# Designing a minibinder against the archaeal protein Alba

Alba is a DNA/RNA-binding protein from Archaea. The site considered here is a largely hydrophobic helical surface with polar and charged residues at its edges, and the binder is a helical miniprotein of 78 residues.

Target sequence: MSQGQPSETKRTYPPNVVLIGKKPTLVYAVASLMQINSTGEAVLKARGRAISKAVDVVEILKRRFLGDQFRIKDIKIGTETLPPTAEGLRERNVSTIEITLNKVTA

Starting binder: SHYRLSPAFIQRMRNLRPKYAEDLKNAAPQAQKILDAVMEVVESGDAQELKDLAWVYAGAKDKYLRAFGEHILLLLAQ

Backbone model:
């Protein structure tokens, strides 16, 4: 079941998606800024420990770059089930967040 | 420390700041704030963060930001 995933969903995201990972928060904030400037929208995706960093990204965007020129359009929270890290271990559930940001012009 | 910027590189970036400010004068609306943030990373000495930021800029649609990111990557490769 798990190896039969031909879909590009979890490994390939639309261009306006910023997947929050281990890089410094500023890197993701600038990536998000570029997407908002270019397309009018950025979608921040984070899971587990990265969720607090996603919130930090939004705050950096507000405080340093965009001020009131953008808004949080939507926040979705959920759970993703990850495969075990080794044989004999249980699968893991991690919390997820998607934060949709858009330009305030419409 | 493996990803630390040398003092010579940091000074080179300080010397280039006025050129970058001029290069970015007509770039995207937040370009001068972007330069400020880049210089803060340069002053911190974090080479990997600077490289990661430069790659983001090198992918920008704005040609002035793209050239800015590409120049930083070139300097880091030396």
């Amino acid at each position: 079941m798990s190896q039969g995933q031909p879909s590009e969903t979890k490994r390939t995201y639309p261009p306006n998606v910023v997947l929050i990972g281990k890089k410094p928060t500023l890197v993701y904030a600038v990536a998000s800024l570029m997407q908002i400037n270019s397309t009018g929208e950025a979608v921040l995706k984070a899971r587990g420990r990265a969720i607090s960093k996603a919130v930090d990204v939004v705050e950096i965007l507000k405080r340093r770059f965009l001020g009131d020129q953008f808004r949080i359009k939507d926040i979705k929270i959920g759970t993703e089930t990850l495969p075990p890290t080794a044989e004999g271990l249980r699968e893991r559930n991690v919390s997820t967040i998607e934060i949709t940001l858009n330009k305030v012009t419409a | 420390s493996h990803y630390r910027l040398s003092p010579a590189f940091i000074q080179r970036m300080r010397n280039l700041r006025p050129k970058y400010a001029e290069d970015l004068k007509n770039a995207a609306p937040q370009a001068q704030k972007i330069l400020d943030a880049v210089m803060e990373v340069v002053e911190s000495g974090d080479a990997q963060e600077l490289k990661d930021l430069a790659w983001v800029y090198a992918g920008a649609k704005d040609k002035y930001l793209r050239a800015f990111g590409e120049h930083i990557l070139l300097l880091l490769a030396q």

Target residues L26, V27, V30, A31, L33 and M34 form the nonpolar surface together with F65 and L66. K23, P24, N37 and R64 border it. The binder meets this site mainly through helices 2 and 3 and the loop residue Q30.

All structures and changes in binding are computed from modelled interfaces, and none is measured. Each candidate is made from the parent, the best design so far, and compared with it. Mutations always refer to the binder.

## 1. F68L

F68, in helix 4, has no steady contact with Alba. Replacing it with leucine is predicted to be deleterious, and the candidate cannot be placed reliably on the target. The contacts do not explain this, though the ring may support the binder's own fold.

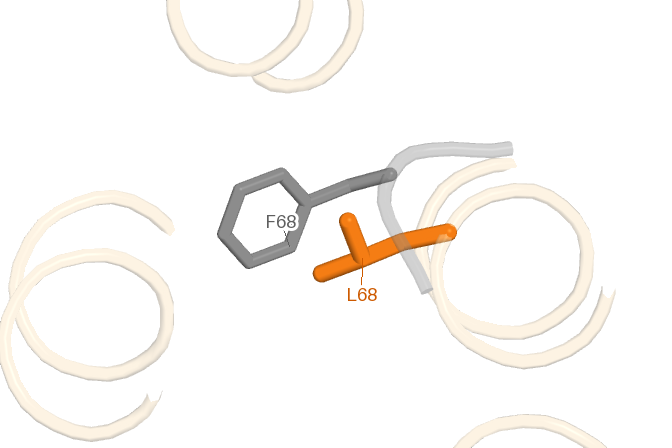
F68L, with the old side chain gray and the new one orange; target residues, blue in close-ups, are too distant to appear here. These views use one predicted model apiece and draw its polar contacts as dashes; the text follows the consensus of the predictions, so the two can differ.

## 2. A37L

A37, in helix 2, rests against target L26. Leucine gives a large predicted loss, leaving no dependable model of the complex. Its branched side chain may fit poorly where a methyl group sat, so alanine stays.

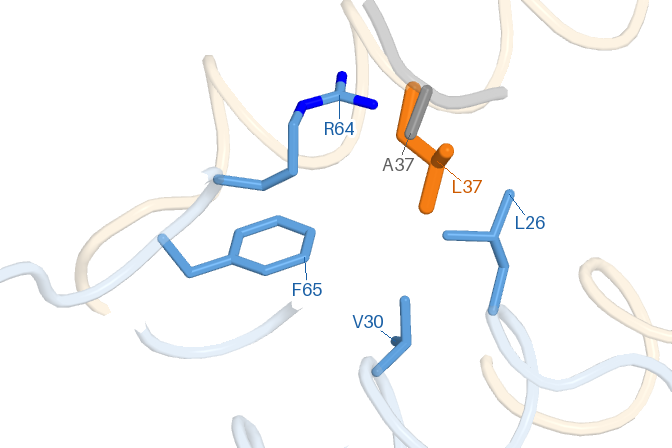
A37L with target L26, V30, R64 and F65.

## 3. Q30N

The loop residue Q30 lies against target L33, F65 and L66 and hydrogen-bonds to N37. Asparagine is expected to reduce affinity sharply, and the binding mode becomes uncertain. The amide survives on a chain one methylene shorter, which suggests that reach matters. The parent keeps Q30.

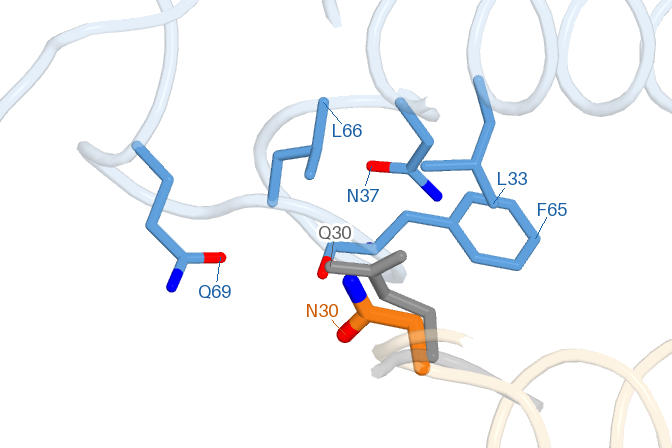
Q30N with target L33, N37, F65, L66 and Q69.

## 4. A28L and E49D

A28, in a loop, grazes target N37, while E49, in helix 3, contacts target P24. Together the mutations are predicted to be strongly deleterious, and both are dropped. No reliable pose emerges. Added bulk in the loop or a shorter acid could be responsible, but this candidate cannot separate them.

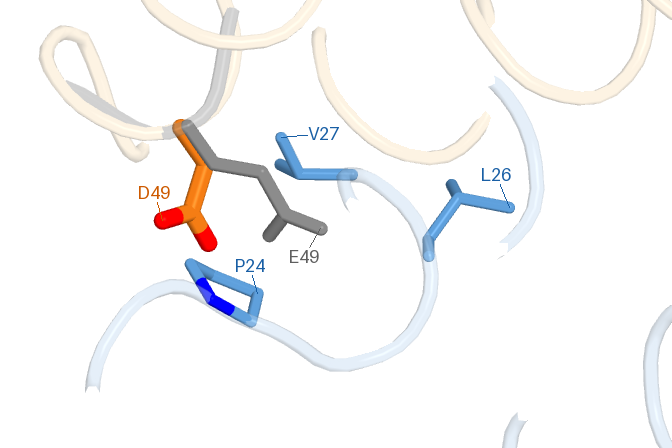
E49D, overlaid on the parent's pose, with target P24, L26 and V27.

## 5. K33Y

K33, in helix 2, lies against target F65. Tyrosine brings a large predicted loss, with no trustworthy placement of the binder. Two aromatic rings can pair well, but a rigid ring may not fit the space that flexible lysine occupies. The starting design remains the parent.

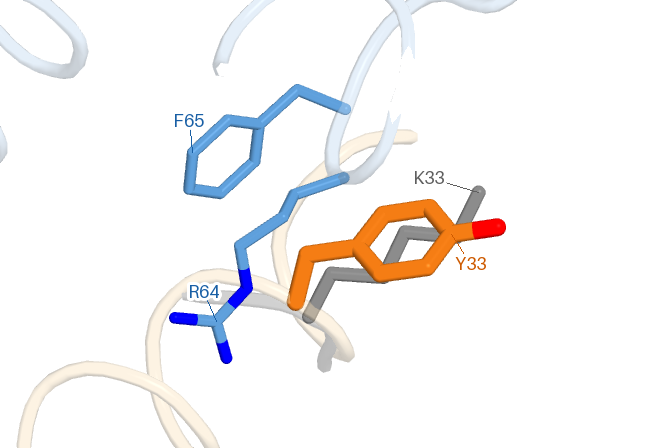
K33Y, overlaid on the parent's pose, with target R64 and F65.

## 6. Y20F and A47K

Neither Y20 in helix 1 nor A47 in helix 3 touches Alba consistently. The pair is predicted to be beneficial, and this candidate becomes the parent.

The new residues also lack steady target contacts, so the interface offers no explanation. Removing a hydroxyl or adding a positive charge might act through the binder's fold or electrostatics, but neither mutation can be credited alone.

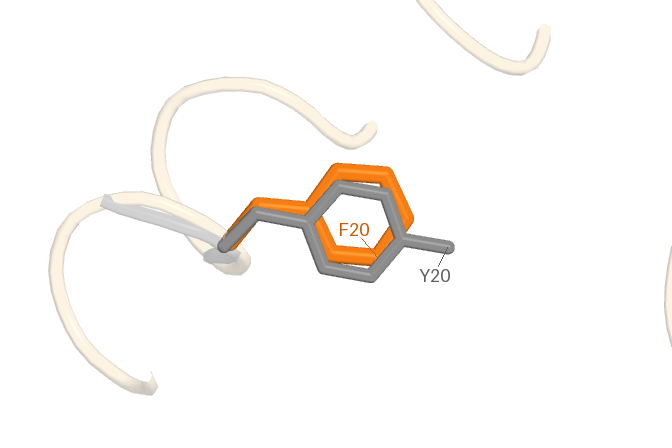
Y20F, with the earlier binder overlaid on the new pose and no target residue near enough to draw.

## 7. E40D

E40, in helix 2, forms a salt bridge with target R64. Aspartate is expected to enhance affinity and is carried forward. D40 makes the same bridge, so the benefit may come from better spacing, or from a shorter side chain having less freedom to lose on binding.

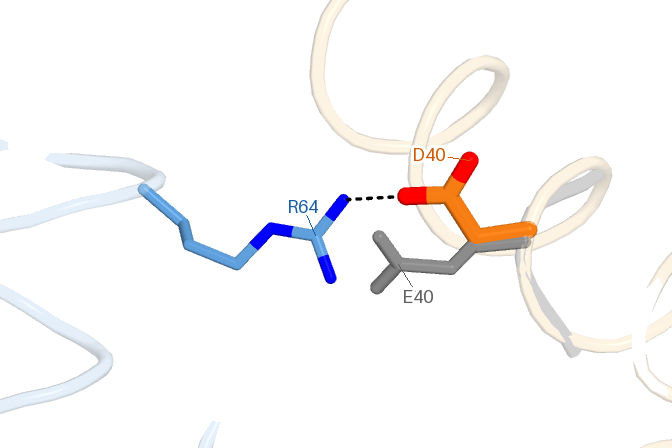
E40D beside target R64.

## 8. A60L

The loop residue A60 sits against target M34. Leucine is predicted to be strongly deleterious and is rejected. The complex is no longer modelled with confidence. A plausible reading is that the loop approaches M34 too closely to accommodate three more carbons.

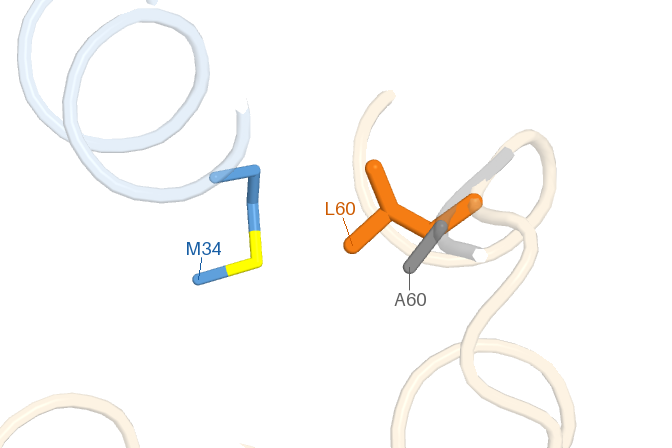
A60L beside target M34.

## 9. Y57L

In the parent, Y57 of helix 3 contacts target V30 and M34. Leucine produces a large predicted gain, making this the new parent.

L57 only brushes those two residues, but contacts shift elsewhere. The backbone of binder P29 gains a hydrogen bond to target N37, and binder K33 gains one to the backbone of target F65, while binder A37 loses contact with F65. Removing the bulky ring probably lets the binder settle differently. A mutation can thus help even as its own contacts become lighter.

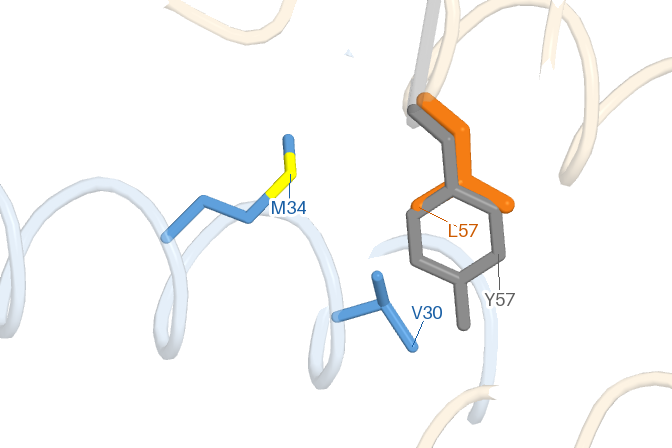
Y57L with target V30 and M34.

## 10. E49K

E49, in helix 3, contacts target P24. Reversing its charge is predicted to be neutral, so the parent stands. K49 reaches both P24 and L26, and binder V56 trades target V30 for V27. The contact here seems to depend more on the side chain's aliphatic stem than on its charge.

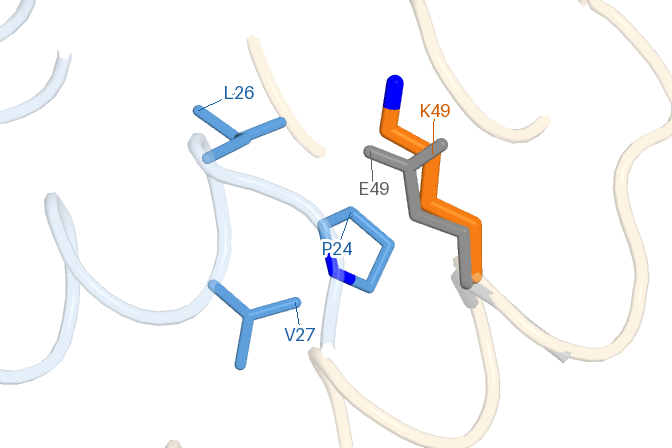
E49K with target P24, L26 and V27.

## 11. K33M

K33 now both touches target F65 and hydrogen-bonds to its backbone. Methionine leaves predicted affinity about the same and is not adopted. It keeps the nonpolar contact without the hydrogen bond, suggesting that this bond adds little.

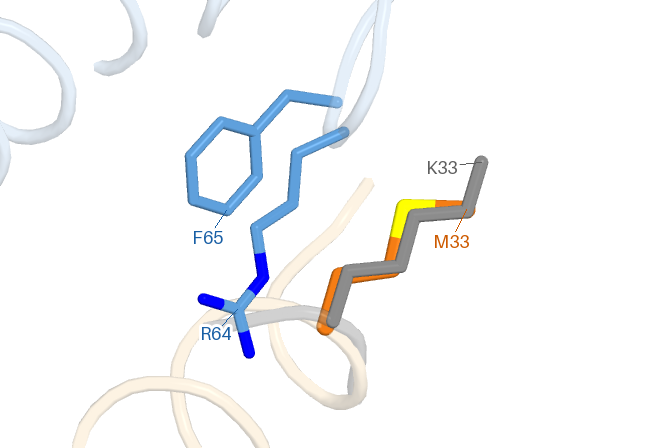
K33M with target R64 and F65.

## 12. Y64D

Binder Y64, in helix 4, makes no lasting contact with Alba. Aspartate brings neither a predicted gain nor a loss, and tyrosine stays. D64 does not engage the target either, which probably explains why so drastic a change in chemistry is tolerated.

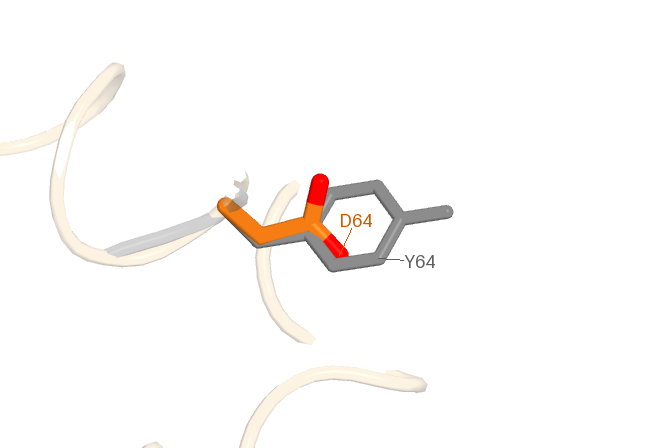
Y64D, with no target residue near enough to draw.

## 13. K61P

The loop residue K61 lightly touches target S38 and T39. Proline is predicted to be neutral, leaving the parent unchanged. P61 rests against S38, while binder V56 loses contact with target V30. The loop apparently accepts a more rigid backbone without profiting from it.

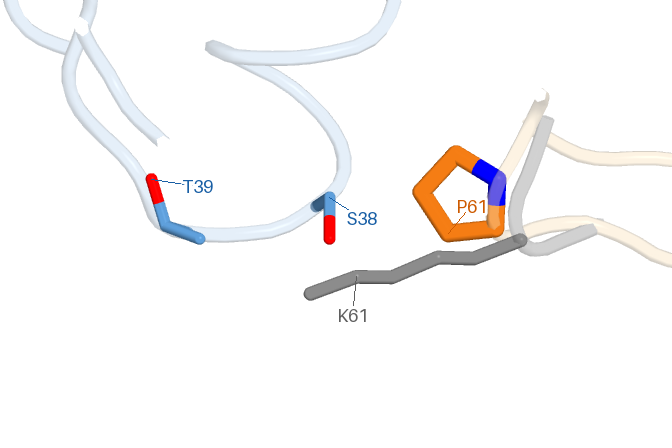
K61P with target S38 and T39.

## 14. V56L

V56, in helix 3, covers target V30 and A31. Leucine is expected to have little effect on affinity and is not retained. L56 additionally reaches target V27 and M34. Binder I34 gains contact with target V30, while binder D52 loses V27. These changes may offset one another, so a wider footprint need not be a better fit.

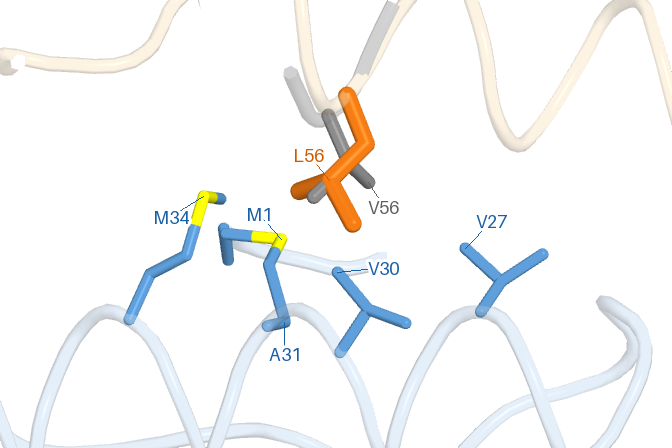
V56L with target residues including V27, V30, A31 and M34.

## 15. A37E and D40A

In helix 2, A37 contacts target L26 and D40 pairs with target R64. The double mutation is predicted to be neutral, and the parent is kept.

A40 has no steady contact, but E37 takes over the salt bridge and lies against target L26 and F65. It appears that the acid can come from either of two neighbouring helical turns. Size alone may therefore not explain the A37L result: shape or charge could matter, although the parents also differ.

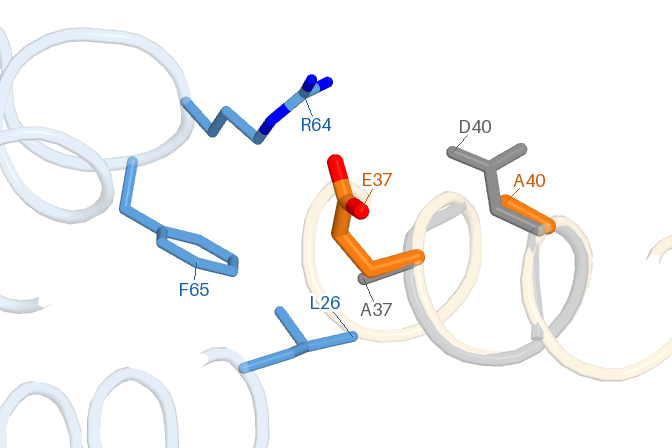
A37E and D40A with target L26, R64 and F65.

## 16. A60S

A60 contacts target M34 from its loop. With serine, predicted affinity is essentially unchanged, and alanine stays. S60 preserves the contact, although binder L65 loses its own with M34. Read alongside A60L, this suggests that small size matters more here than hydrophobicity.

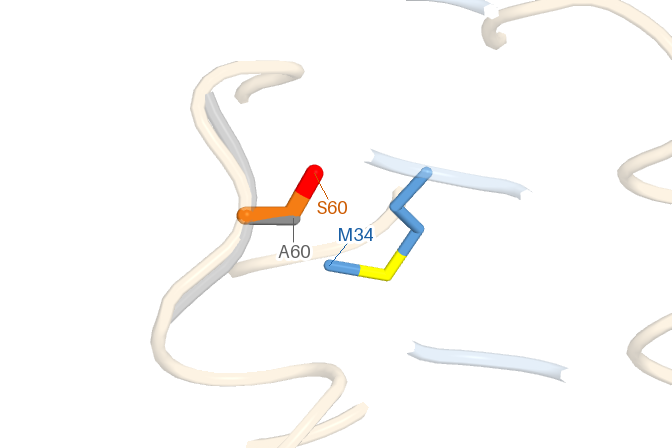
A60S beside target M34.

## 17. K33N

K33, in helix 2, meets target F65 through packing and a hydrogen bond to its backbone. Asparagine is predicted to be neutral and is not carried forward. N33 retains only the packing. As with methionine, the charge and hydrogen bond seem dispensable, so the predicted loss with tyrosine, on an earlier parent, more likely reflects its bulky ring.

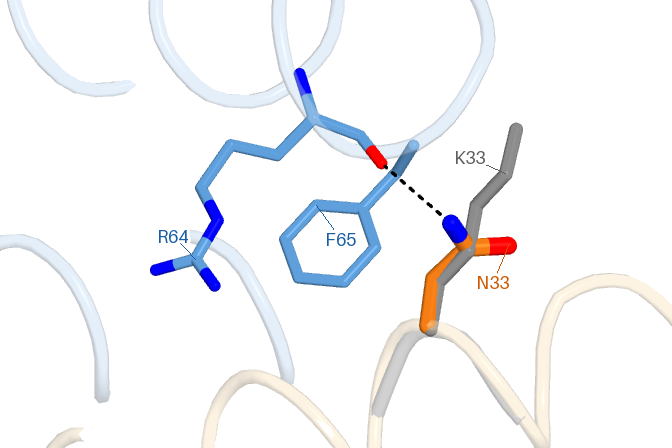
K33N with target R64 and F65.

## The best design

Candidate 9 is the best overall, carrying Y20F, A47K, E40D and Y57L. It shows a large predicted gain over the start, and its interface is modelled with confidence.

Final binder: SHYRLSPAFIQRMRNLRPKFAEDLKNAAPQAQKILDAVMDVVESGDKQELKDLAWVLAGAKDKYLRAFGEHILLLLAQ

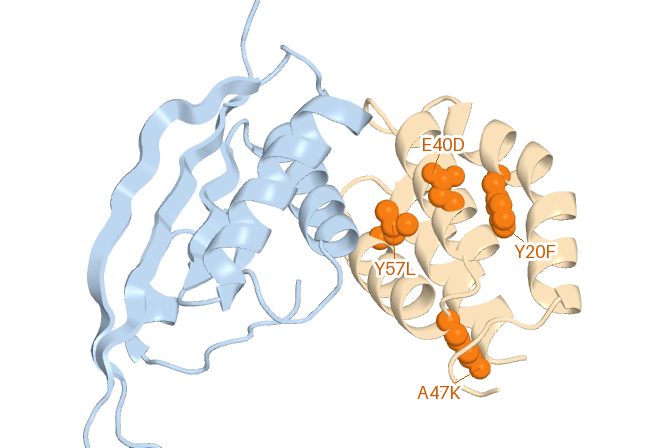
The final complex, with Alba pale blue, the binder pale orange and side chains that differ from the start as orange spheres.

## What Alba wants from a binder

The predictions favor moderately sized aliphatic side chains over Alba's hydrophobic helix: binder I34 on target L33, L53 and V56 on target V30, and L65 on target M34. Binder position 57 does much better with leucine than tyrosine, and position 60 suits a small residue such as alanine or serine.

At the edges, they favor glutamine at binder position 30, long enough to contact target L33 and F65 while hydrogen-bonding to N37. An acid pairs with target R64, with aspartate preferred to glutamate at position 40, and E37 combined with A40 a comparable alternative. Position 33 can cover target F65 with lysine, methionine or asparagine, and position 49 can meet target P24 with glutamate or lysine.

The predictions argue against leucine at binder positions 37 and 60, tyrosine at 33, asparagine at 30 and the A28L/E49D pair. They also favor keeping F68 over leucine, even though it makes no steady contact with Alba. Overall, they reward side chains that fit the available space more than added hydrophobic bulk.